# Reviewing a minibinder against a dihydroneopterin aldolase/epimerase domain

The surface this binder covers consists of an exposed strand near the target's N-terminus, a neighboring helix and the loop leading into that helix. The target is a dihydroneopterin aldolase/epimerase domain-containing protein from Alphaproteobacteria, and the binder has 63 residues. Every structure here, and every gain, loss or tie, is computed rather than measured.

Target sequence: MIPSPHFQILVREVAVALPVGGRTTDLDVRVNLRLGTSVTGPFTGDPDDINLTVDYSCIVRHILGPFRDEGPFVDADTLARTLGRFIFAFDGRILTQRIGIHSPADPGFTCQIELERD

Starting binder: MTLDEALRIALNDAKYRGAPATVKSRIVDGKLRAYVRFEHEGNIIEYLLDDKGIVNIYIYKPQ

A model of the two together, with the target as the first chain:
Amino acid sequence: MIPSPHFQILVREVAVALPVGGRTTDLDVRVNLRLGTSVTGPFTGDPDDINLTVDYSCIVRHILGPFRDEGPFVDADTLARTLGRFIFAFDGRILTQRIGIHSPADPGFTCQIELERD
Amino acid sequence: MTLDEALRIALNDAKYRGAPATVKSRIVDGKLRAYVRFEHEGNIIEYLLDDKGIVNIYIYKPQ
């Protein structure tokens, strides 16, 4: 089996307060995105074109701001899946995601999911 | 994608954001790897590059 080349975007920590489980909870959100080498297609454009990569800043800003308006979330799993839907819709070049949710103040409040584009 | 093309993409990302970038390289397992690092909106952005292109982009807070 030939391993597929891949390109990852790894957001290590986004600290945000979100409405989950009936209260506003301080969370650390981690997002690992995997893109295939063909996501940008054959290189046919100017290598100075920023559109050759995914705009990770828009994803981070979404988590920090508008994402709360898709809440309140019943639990961390629902939160993570809702975020994953936004990210897949944001950029079609994203193939898979790993999303981690963790509360520093509540060690039992944790979730990690892996998502594949249908 | 070549290392040179990946370097230009990473440096132009920093330029687009108005951020000064640092570039370092090293030989790992006989292959040249490059690292491009800059700051944007309170995060450190770090590209890991090799002879096949962009390997990873890390986004994390300064310590």

The binder's fourth strand pairs with the target's strand from Gln8 to Arg12, while its first helix lies against the target's Ile50, Leu52 and Tyr56. Each trial makes one or more swaps in the reference, meaning the best design so far, and is compared with it.

## Trial 1: R17F

Arg17, on the binder's first helix, forms a salt bridge with the target's Asp55, hydrogen-bonds to its Tyr56 and Ser57, and rests against Tyr56. With phenylalanine here, the design ranks far worse, and no reliable binding arrangement emerges. A ring with neither charge nor hydrogen-bond donors probably cannot serve this polar site.

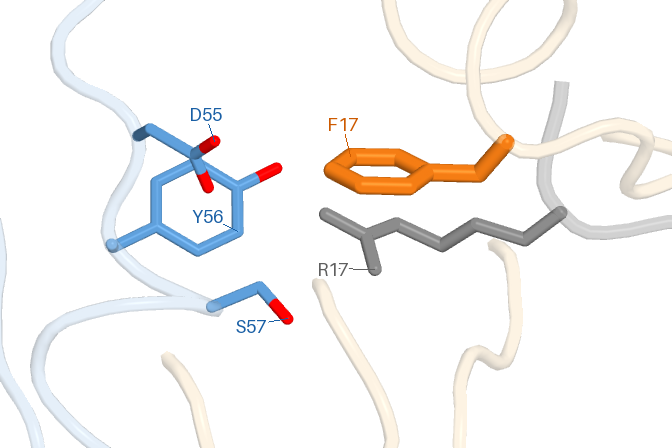
R17F beside the target's Asp55, Tyr56 and Ser57, with the old side chain gray, the new one orange and target residues blue. Only one of the repeated predictions is pictured each time, with dashes for its possible hydrogen bonds; the text goes by what most predictions agree on, which may be fewer bonds.

## Trial 2: I45M

Ile45, in the binder's third strand, packs against the target's Tyr56. The swap is expected to hurt badly. Methionine still reaches the ring, but hydrogen bonds from binder Arg17 to target Tyr56 and from binder Asn56 to target Gln8 disappear. A longer, more flexible chain may support the tyrosine less precisely.

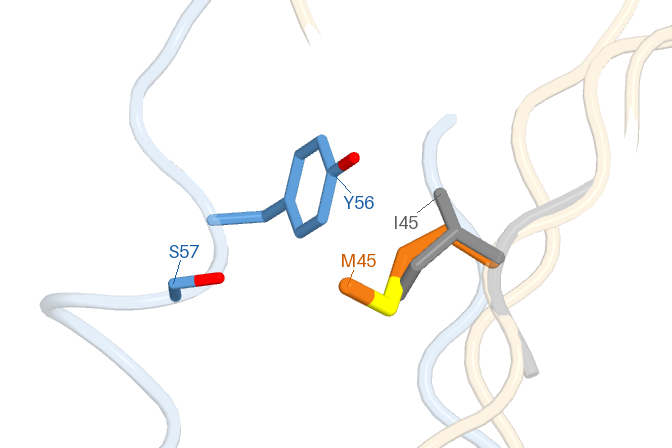
I45M with the target's Tyr56 and Ser57.

## Trial 3: I54T

Ile54, in the binder's pairing strand, lies against the target's Phe7. Threonine is predicted to be beneficial and enters the reference. It only grazes the target's His6, but binder Val55 gains a backbone hydrogen bond to His6 and packs against Phe7. The smaller, polar residue seems to let the strands pair further.

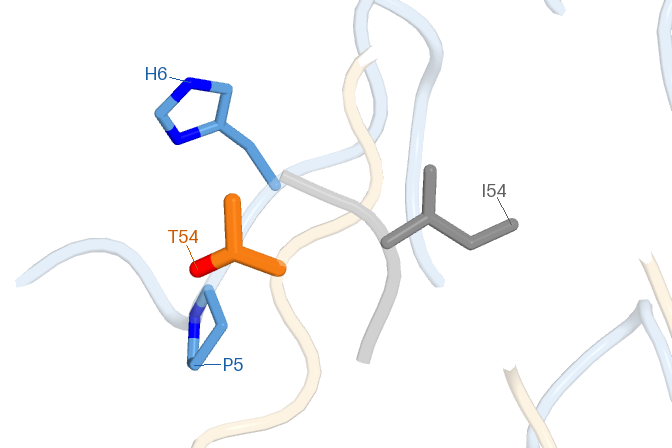
I54T near the target's Pro5 and His6, with the old binder laid onto the new pose.

## Trial 4: Y58F

Further along that binder strand, Tyr58 rests on the target's Leu10. Removing its hydroxyl is predicted to be neutral, so tyrosine stays. Phenylalanine contacts the target's Leu10 and Arg12, suggesting that the ring suffices for this packing.

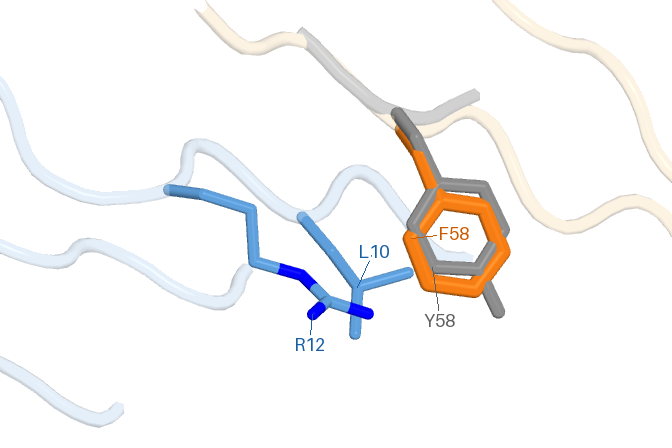
Y58F with the target's Leu10 and Arg12.

## Trial 5: Y47W+I59V

Tyr47, in the binder's third strand, brushes the target's Thr53 and Tyr56. Binder Ile59 makes backbone hydrogen bonds with the target's Leu10 and Arg12 and packs against its Val11 and Tyr56. The pair ranks better, and both swaps are carried forward.

Trp47 lies against the target's Phe7 and Thr53, Val59 keeps the isoleucine's contacts, and binder His40 gains a hydrogen bond to target Ser57. The larger indole may fill spare room, though neither swap can be credited alone.

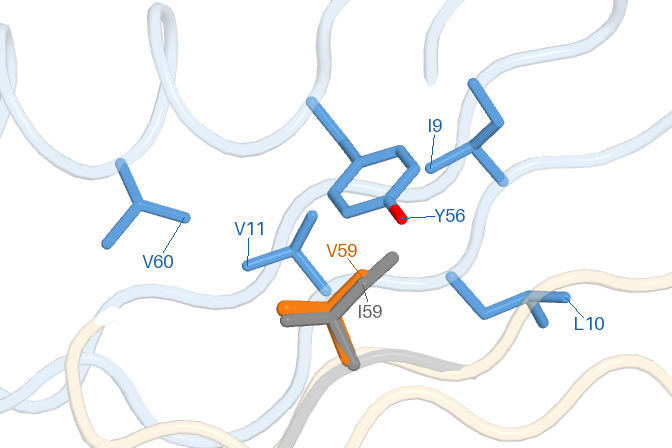
I59V among the target's Ile9, Leu10, Val11, Tyr56 and Val60.

## Trial 6: E41K

Glu41, in a binder loop, leans on the target's Arg61 and forms a salt bridge with it. Reversing the charge is computed to be strongly unfavorable. Lysine puts a positive charge near that arginine, and binder Arg17 and His40 both lose their hydrogen bonds to target Ser57. Repulsion plausibly loosens this edge of the interface.

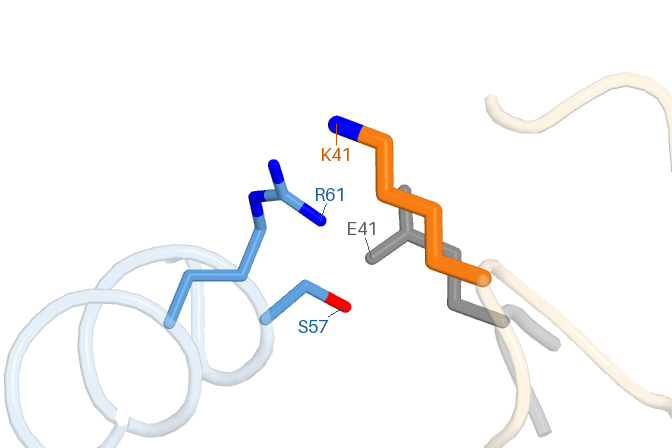
E41K with the target's Ser57 and Arg61.

## Trial 7: F38S

Phe38, in the binder's second strand, makes only glancing contact with the target's Tyr56. The serine variant ranks worse. Serine has no lasting contact with the target, and binder Met1 leaves target Phe43. The phenyl ring may matter mainly by bracing the binder's own interface residues.

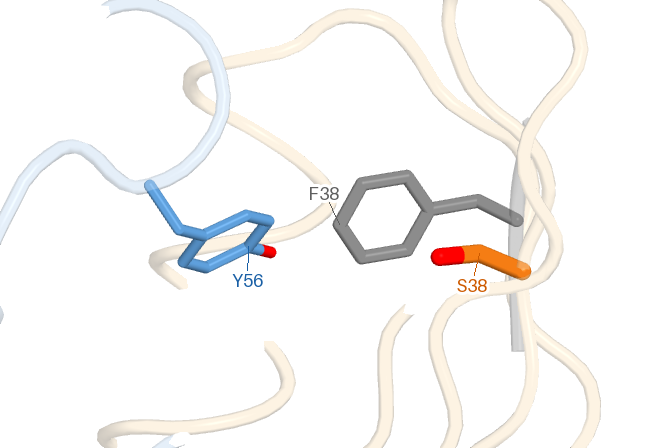
F38S near the target's Tyr56.

## Trial 8: I45L+V59Y

Binder Ile45 and Val59 both pack against the target's Tyr56, and Val59 also touches its Val11 and pairs with its strand. Together the swaps are predicted to be highly deleterious.

Both new residues keep those contacts, Tyr59 also reaches the target's Ser57 and Val60, and binder Met1 meets target Phe7. However, binder Asp13 stops packing on target Tyr56, while binder Arg17 and His40 lose hydrogen bonds to target Tyr56 and Ser57, respectively. Either swap could be distorting the fit around the target's tyrosine.

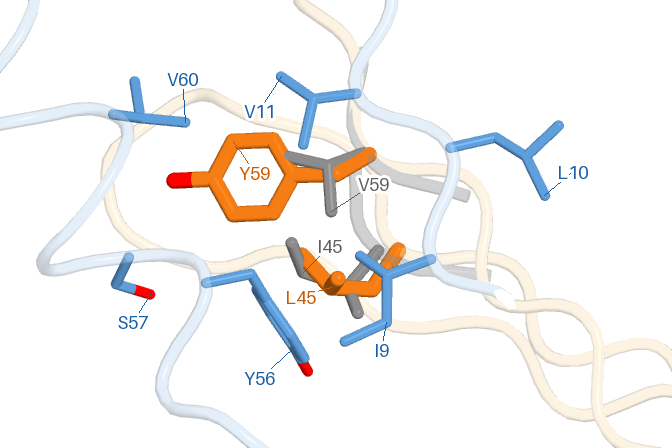
I45L+V59Y with the target's Val11, Tyr56, Ser57 and Val60.

## Trial 9: R17Y+E41H

These swaps replace two salt-bridging binder residues: Arg17, paired with the target's Asp55, and Glu41, paired with its Arg61. The result ranks far worse, and the complex cannot be modelled with confidence. Neither replacement supplies the original charge, a likely cause, although their separate effects are unknown.

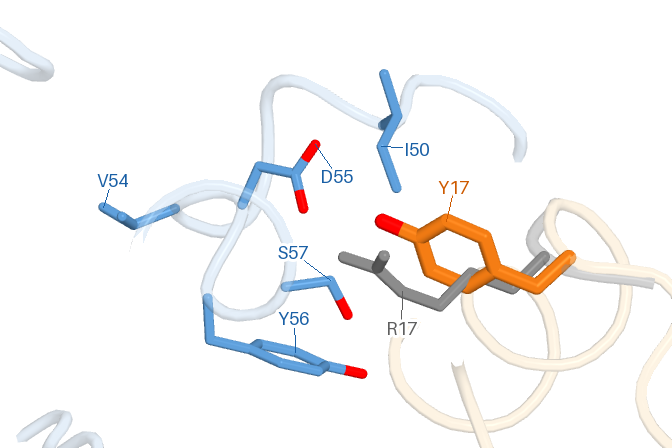
R17Y near the target's Asp55, Tyr56 and Ser57, with the variant laid onto the earlier design's pose.

## Trial 10: I9L

Ile9, on the binder's first helix, packs against the target's Phe43 and Leu52. Leucine is expected to help and joins the reference. It contacts the target's Phe7 and Leu52, and binder Met1 shifts from target Phe43 to Phe7. Binder Asn12 gains a hydrogen bond to the backbone of target Asn51, and binder Tyr16 settles on target Leu52. Moving the side chain's branch outward may seat the helix better.

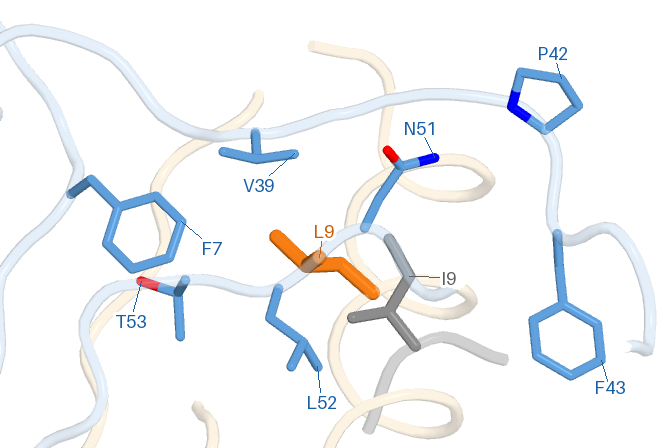
I9L among the target's Phe7, Phe43, Asn51 and Leu52.

## Trial 11: N12Y

Asn12, on the same binder helix, hydrogen-bonds to the backbone of the target's Asn51. Tyrosine is computed to be unfavorable. It packs against the target's Phe43 and Gly45, and binder Leu9 also reaches Phe43, but the hydrogen bond is gone and binder Tyr16 leaves target Leu52. The added packing apparently does not make up for these losses.

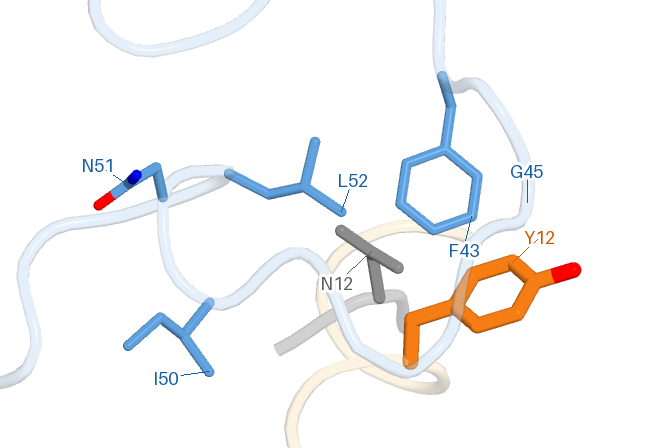
N12Y with the target's Phe43, Gly45, Asn51 and Leu52.

## Trial 12: L9F+D13S

Binder Leu9 contacts the target's Phe7 and Leu52, while binder Asp13 touches and hydrogen-bonds to its Tyr56. This combination is expected to hurt severely.

The new phenylalanine lies against the target's Asp46, Pro47, Leu52 and Thr53, and the serine merely skims its Ile50 and Tyr56. Binder Asn12 trades target Asn51 for Asp48, binder Tyr16 leaves target Leu52, and binder Arg17 loses its bond to target Tyr56. Extra bulk, the missing carboxylate or both may be rearranging how helix and loop meet.

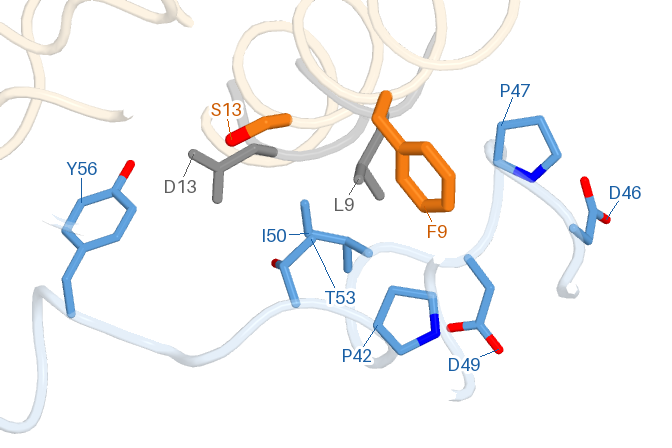
L9F+D13S with the target's Asp46, Pro47, Ile50, Thr53 and Tyr56.

## Trial 13: V55T

Binder Val55 makes backbone hydrogen bonds with the target's His6 and Gln8 and packs against its Phe7. Threonine, though similar in shape, ranks far worse. Those contacts survive, but binder Asn12, Tyr16 and Trp47 lose their links to target Asn51, Leu52 and Thr53, respectively. A hydroxyl may suit this nonpolar spot poorly, though the local contacts do not explain so large a drop.

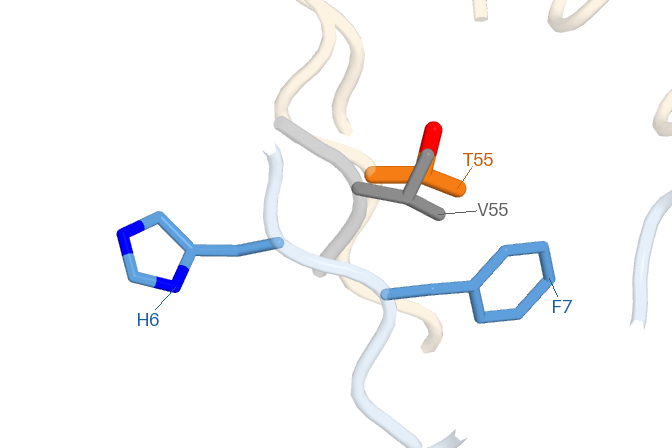
V55T with the target's His6 and Phe7.

## Trial 14: M1F+R17A

Met1, at the binder's N-terminus, touches the target's Phe7, and binder Arg17 engages its Asp55, Tyr56 and Ser57. The pair is predicted to be strongly deleterious. Phe1 contacts the target's Phe7 and Phe43, but Ala17 holds on to nothing, and binder Asn12, His40 and Trp47 each lose a contact. Given R17F, the missing arginine is the likelier cause, although M1F is not tested alone.

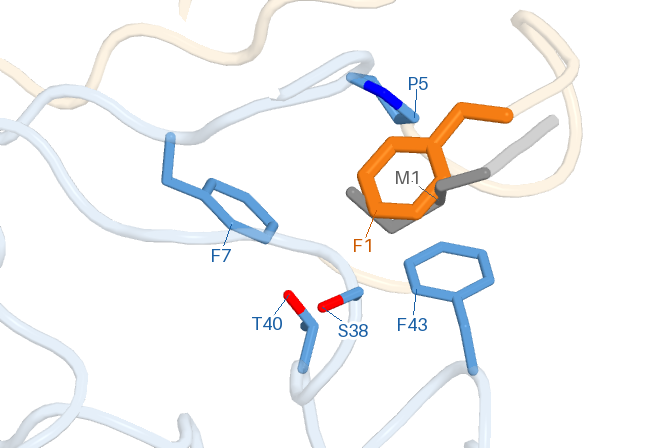
M1F near the target's Pro5, Phe7, Thr40 and Phe43.

## Trial 15: K52D

Lys52 sits in a binder loop and makes no persistent contact with the target. Aspartate is computed to be favorable and is adopted into the reference. It comes just within reach of the target's Ser4 and Pro5, too little to explain the gain. A change in loop shape or overall charge could contribute.

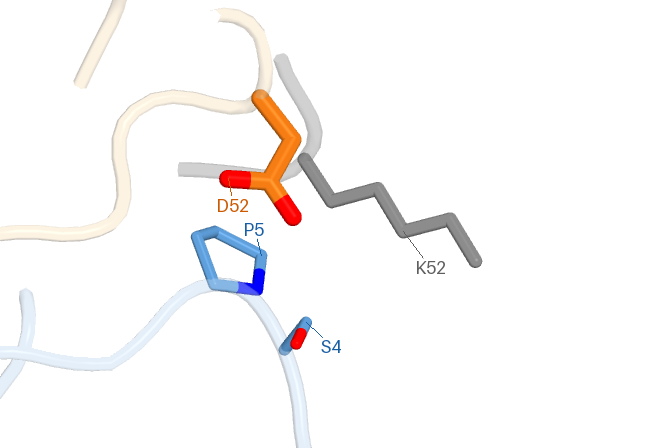
K52D near the target's Ser4 and Pro5.

## Trial 16: E5S

Glu5, early in the binder's first helix, lightly touches the target's Phe43. Serine is expected to hurt. It makes no regular contact with the target, but so faint a loss says little about the cause. Serine's lower helix propensity may play a part.

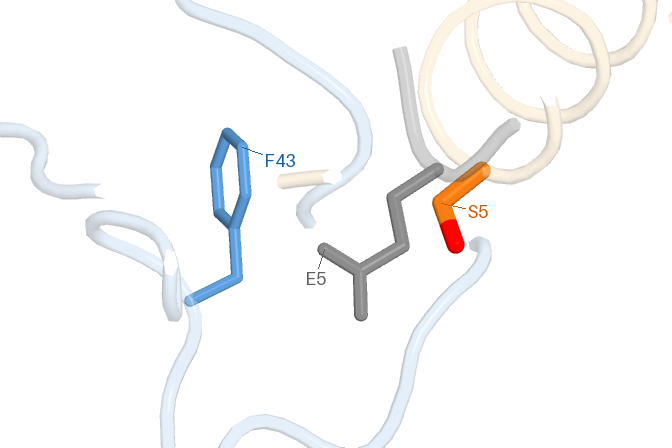
E5S near the target's Phe43.

## Trial 17: I45K

Binder Ile45 offers a branched hydrocarbon surface to the target's Tyr56. With lysine, the design ranks far worse. The new chain still touches that ring and adds a hydrogen bond to target Ser57. Despite some new packing elsewhere, binder Asp13 stops packing on target Tyr56, binder Arg17 loses its bond to it, and binder Tyr16 moves from target Leu52 to Ile50. Since the methionine and leucine variants also fare badly, isoleucine's shape seems to matter beyond its hydrophobicity.

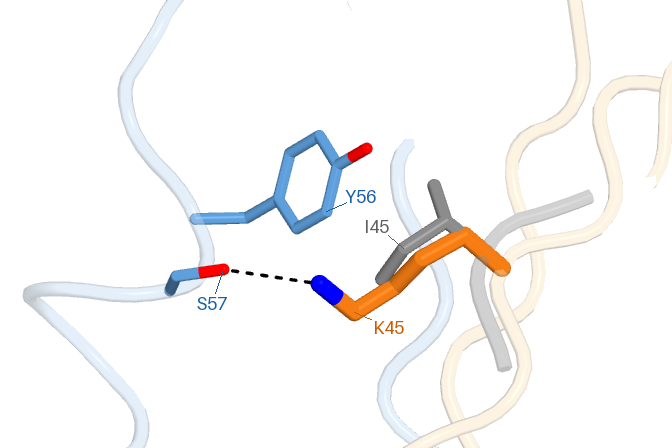
I45K with the target's Tyr56 and Ser57.

## Trial 18: F38R

Binder Phe38 sits at the fringe of the target's Tyr56. Arginine here is computed to be very unfavorable. It hydrogen-bonds to that tyrosine, but binder Arg17 no longer does, and packing is lost between binder Asp13 and target Tyr56 and between binder Tyr16 and target Leu52. Together with F38S, this suggests that the position needs nonpolar bulk more than a direct polar contact.

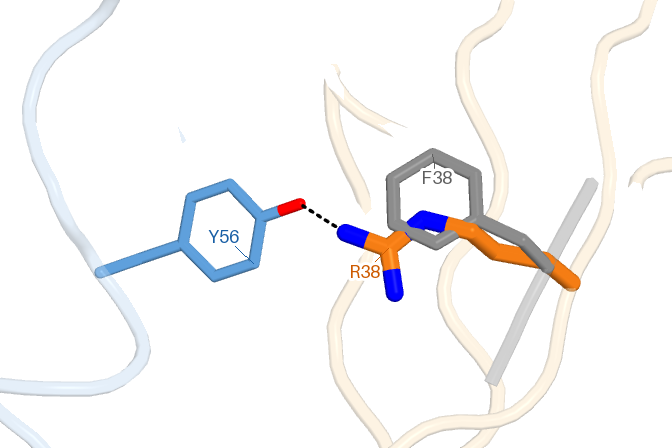
F38R near the target's Tyr56.

## Trial 19: L9Y

In the current reference, binder Leu9 nestles among the target's Phe7, Phe43, Asn51 and Leu52. Tyrosine is predicted to be deleterious and is not kept. Of those partners, it retains only Phe43 and Leu52. As the phenylalanine variant also suggests, an aromatic ring may fit this hollow less well than leucine.

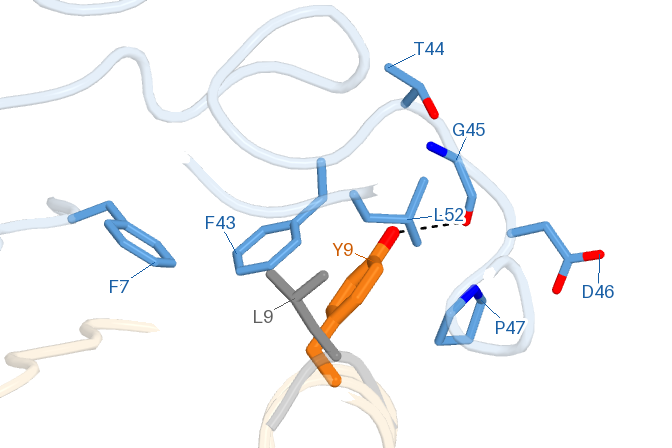
L9Y with the target's Phe7, Phe43 and Leu52.

## The final design

The best design overall carries I9L+Y47W+K52D+I54T+I59V. It ranks far better than the start, and its interface is predicted with confidence.

Final binder: MTLDEALRLALNDAKYRGAPATVKSRIVDGKLRAYVRFEHEGNIIEWLLDDDGTVNIYVYKPQ

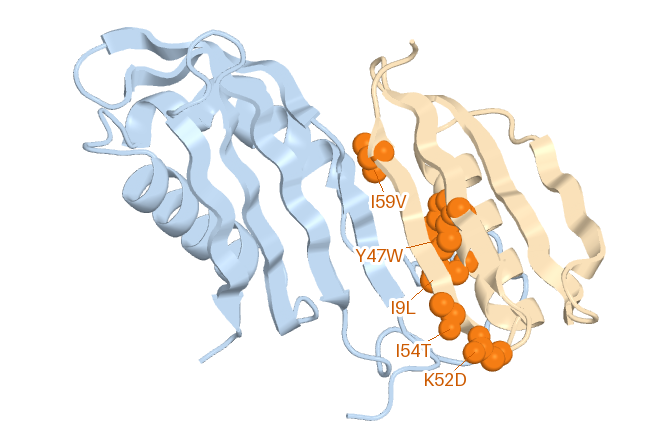
The whole final complex, with the target pale blue, the binder pale orange and the side chains that differ from the start as orange spheres.

## What this target wants

The predictions favor a binder strand that pairs with the target's backbone from His6 to Arg12. Along that strand, they favor threonine at 54, valine at 55 and a ring at 58, where tyrosine and phenylalanine rank alike. Binder Ile57 and Val59 supply further backbone bonds and nonpolar packing.

Around the target's Tyr56, the preferred arrangement keeps binder Asp13 and Arg17 as hydrogen-bond partners, Ile45 against the ring and Phe38 nearby. Charges should stay complementary, with binder Arg17 facing target Asp55 and binder Glu41 facing target Arg61.

Toward the target's Phe7 and its loop from Phe43 to Thr53, the models favor binder Leu9 for packing and Asn12 for a backbone hydrogen bond. Binder Trp47 also packs here, though its predicted benefit is seen only together with Val59. Binder Glu5 and Asp52 are preferred for reasons the contacts leave unclear.

The predictions argue against removing either salt bridge, replacing binder Ile45, putting rings at binder positions 9 or 12, and putting polar side chains at 38 or 55. They also warn against new contacts that cost the hydrogen bond from binder Arg17 to target Tyr56, since every variant that loses it ranks far worse.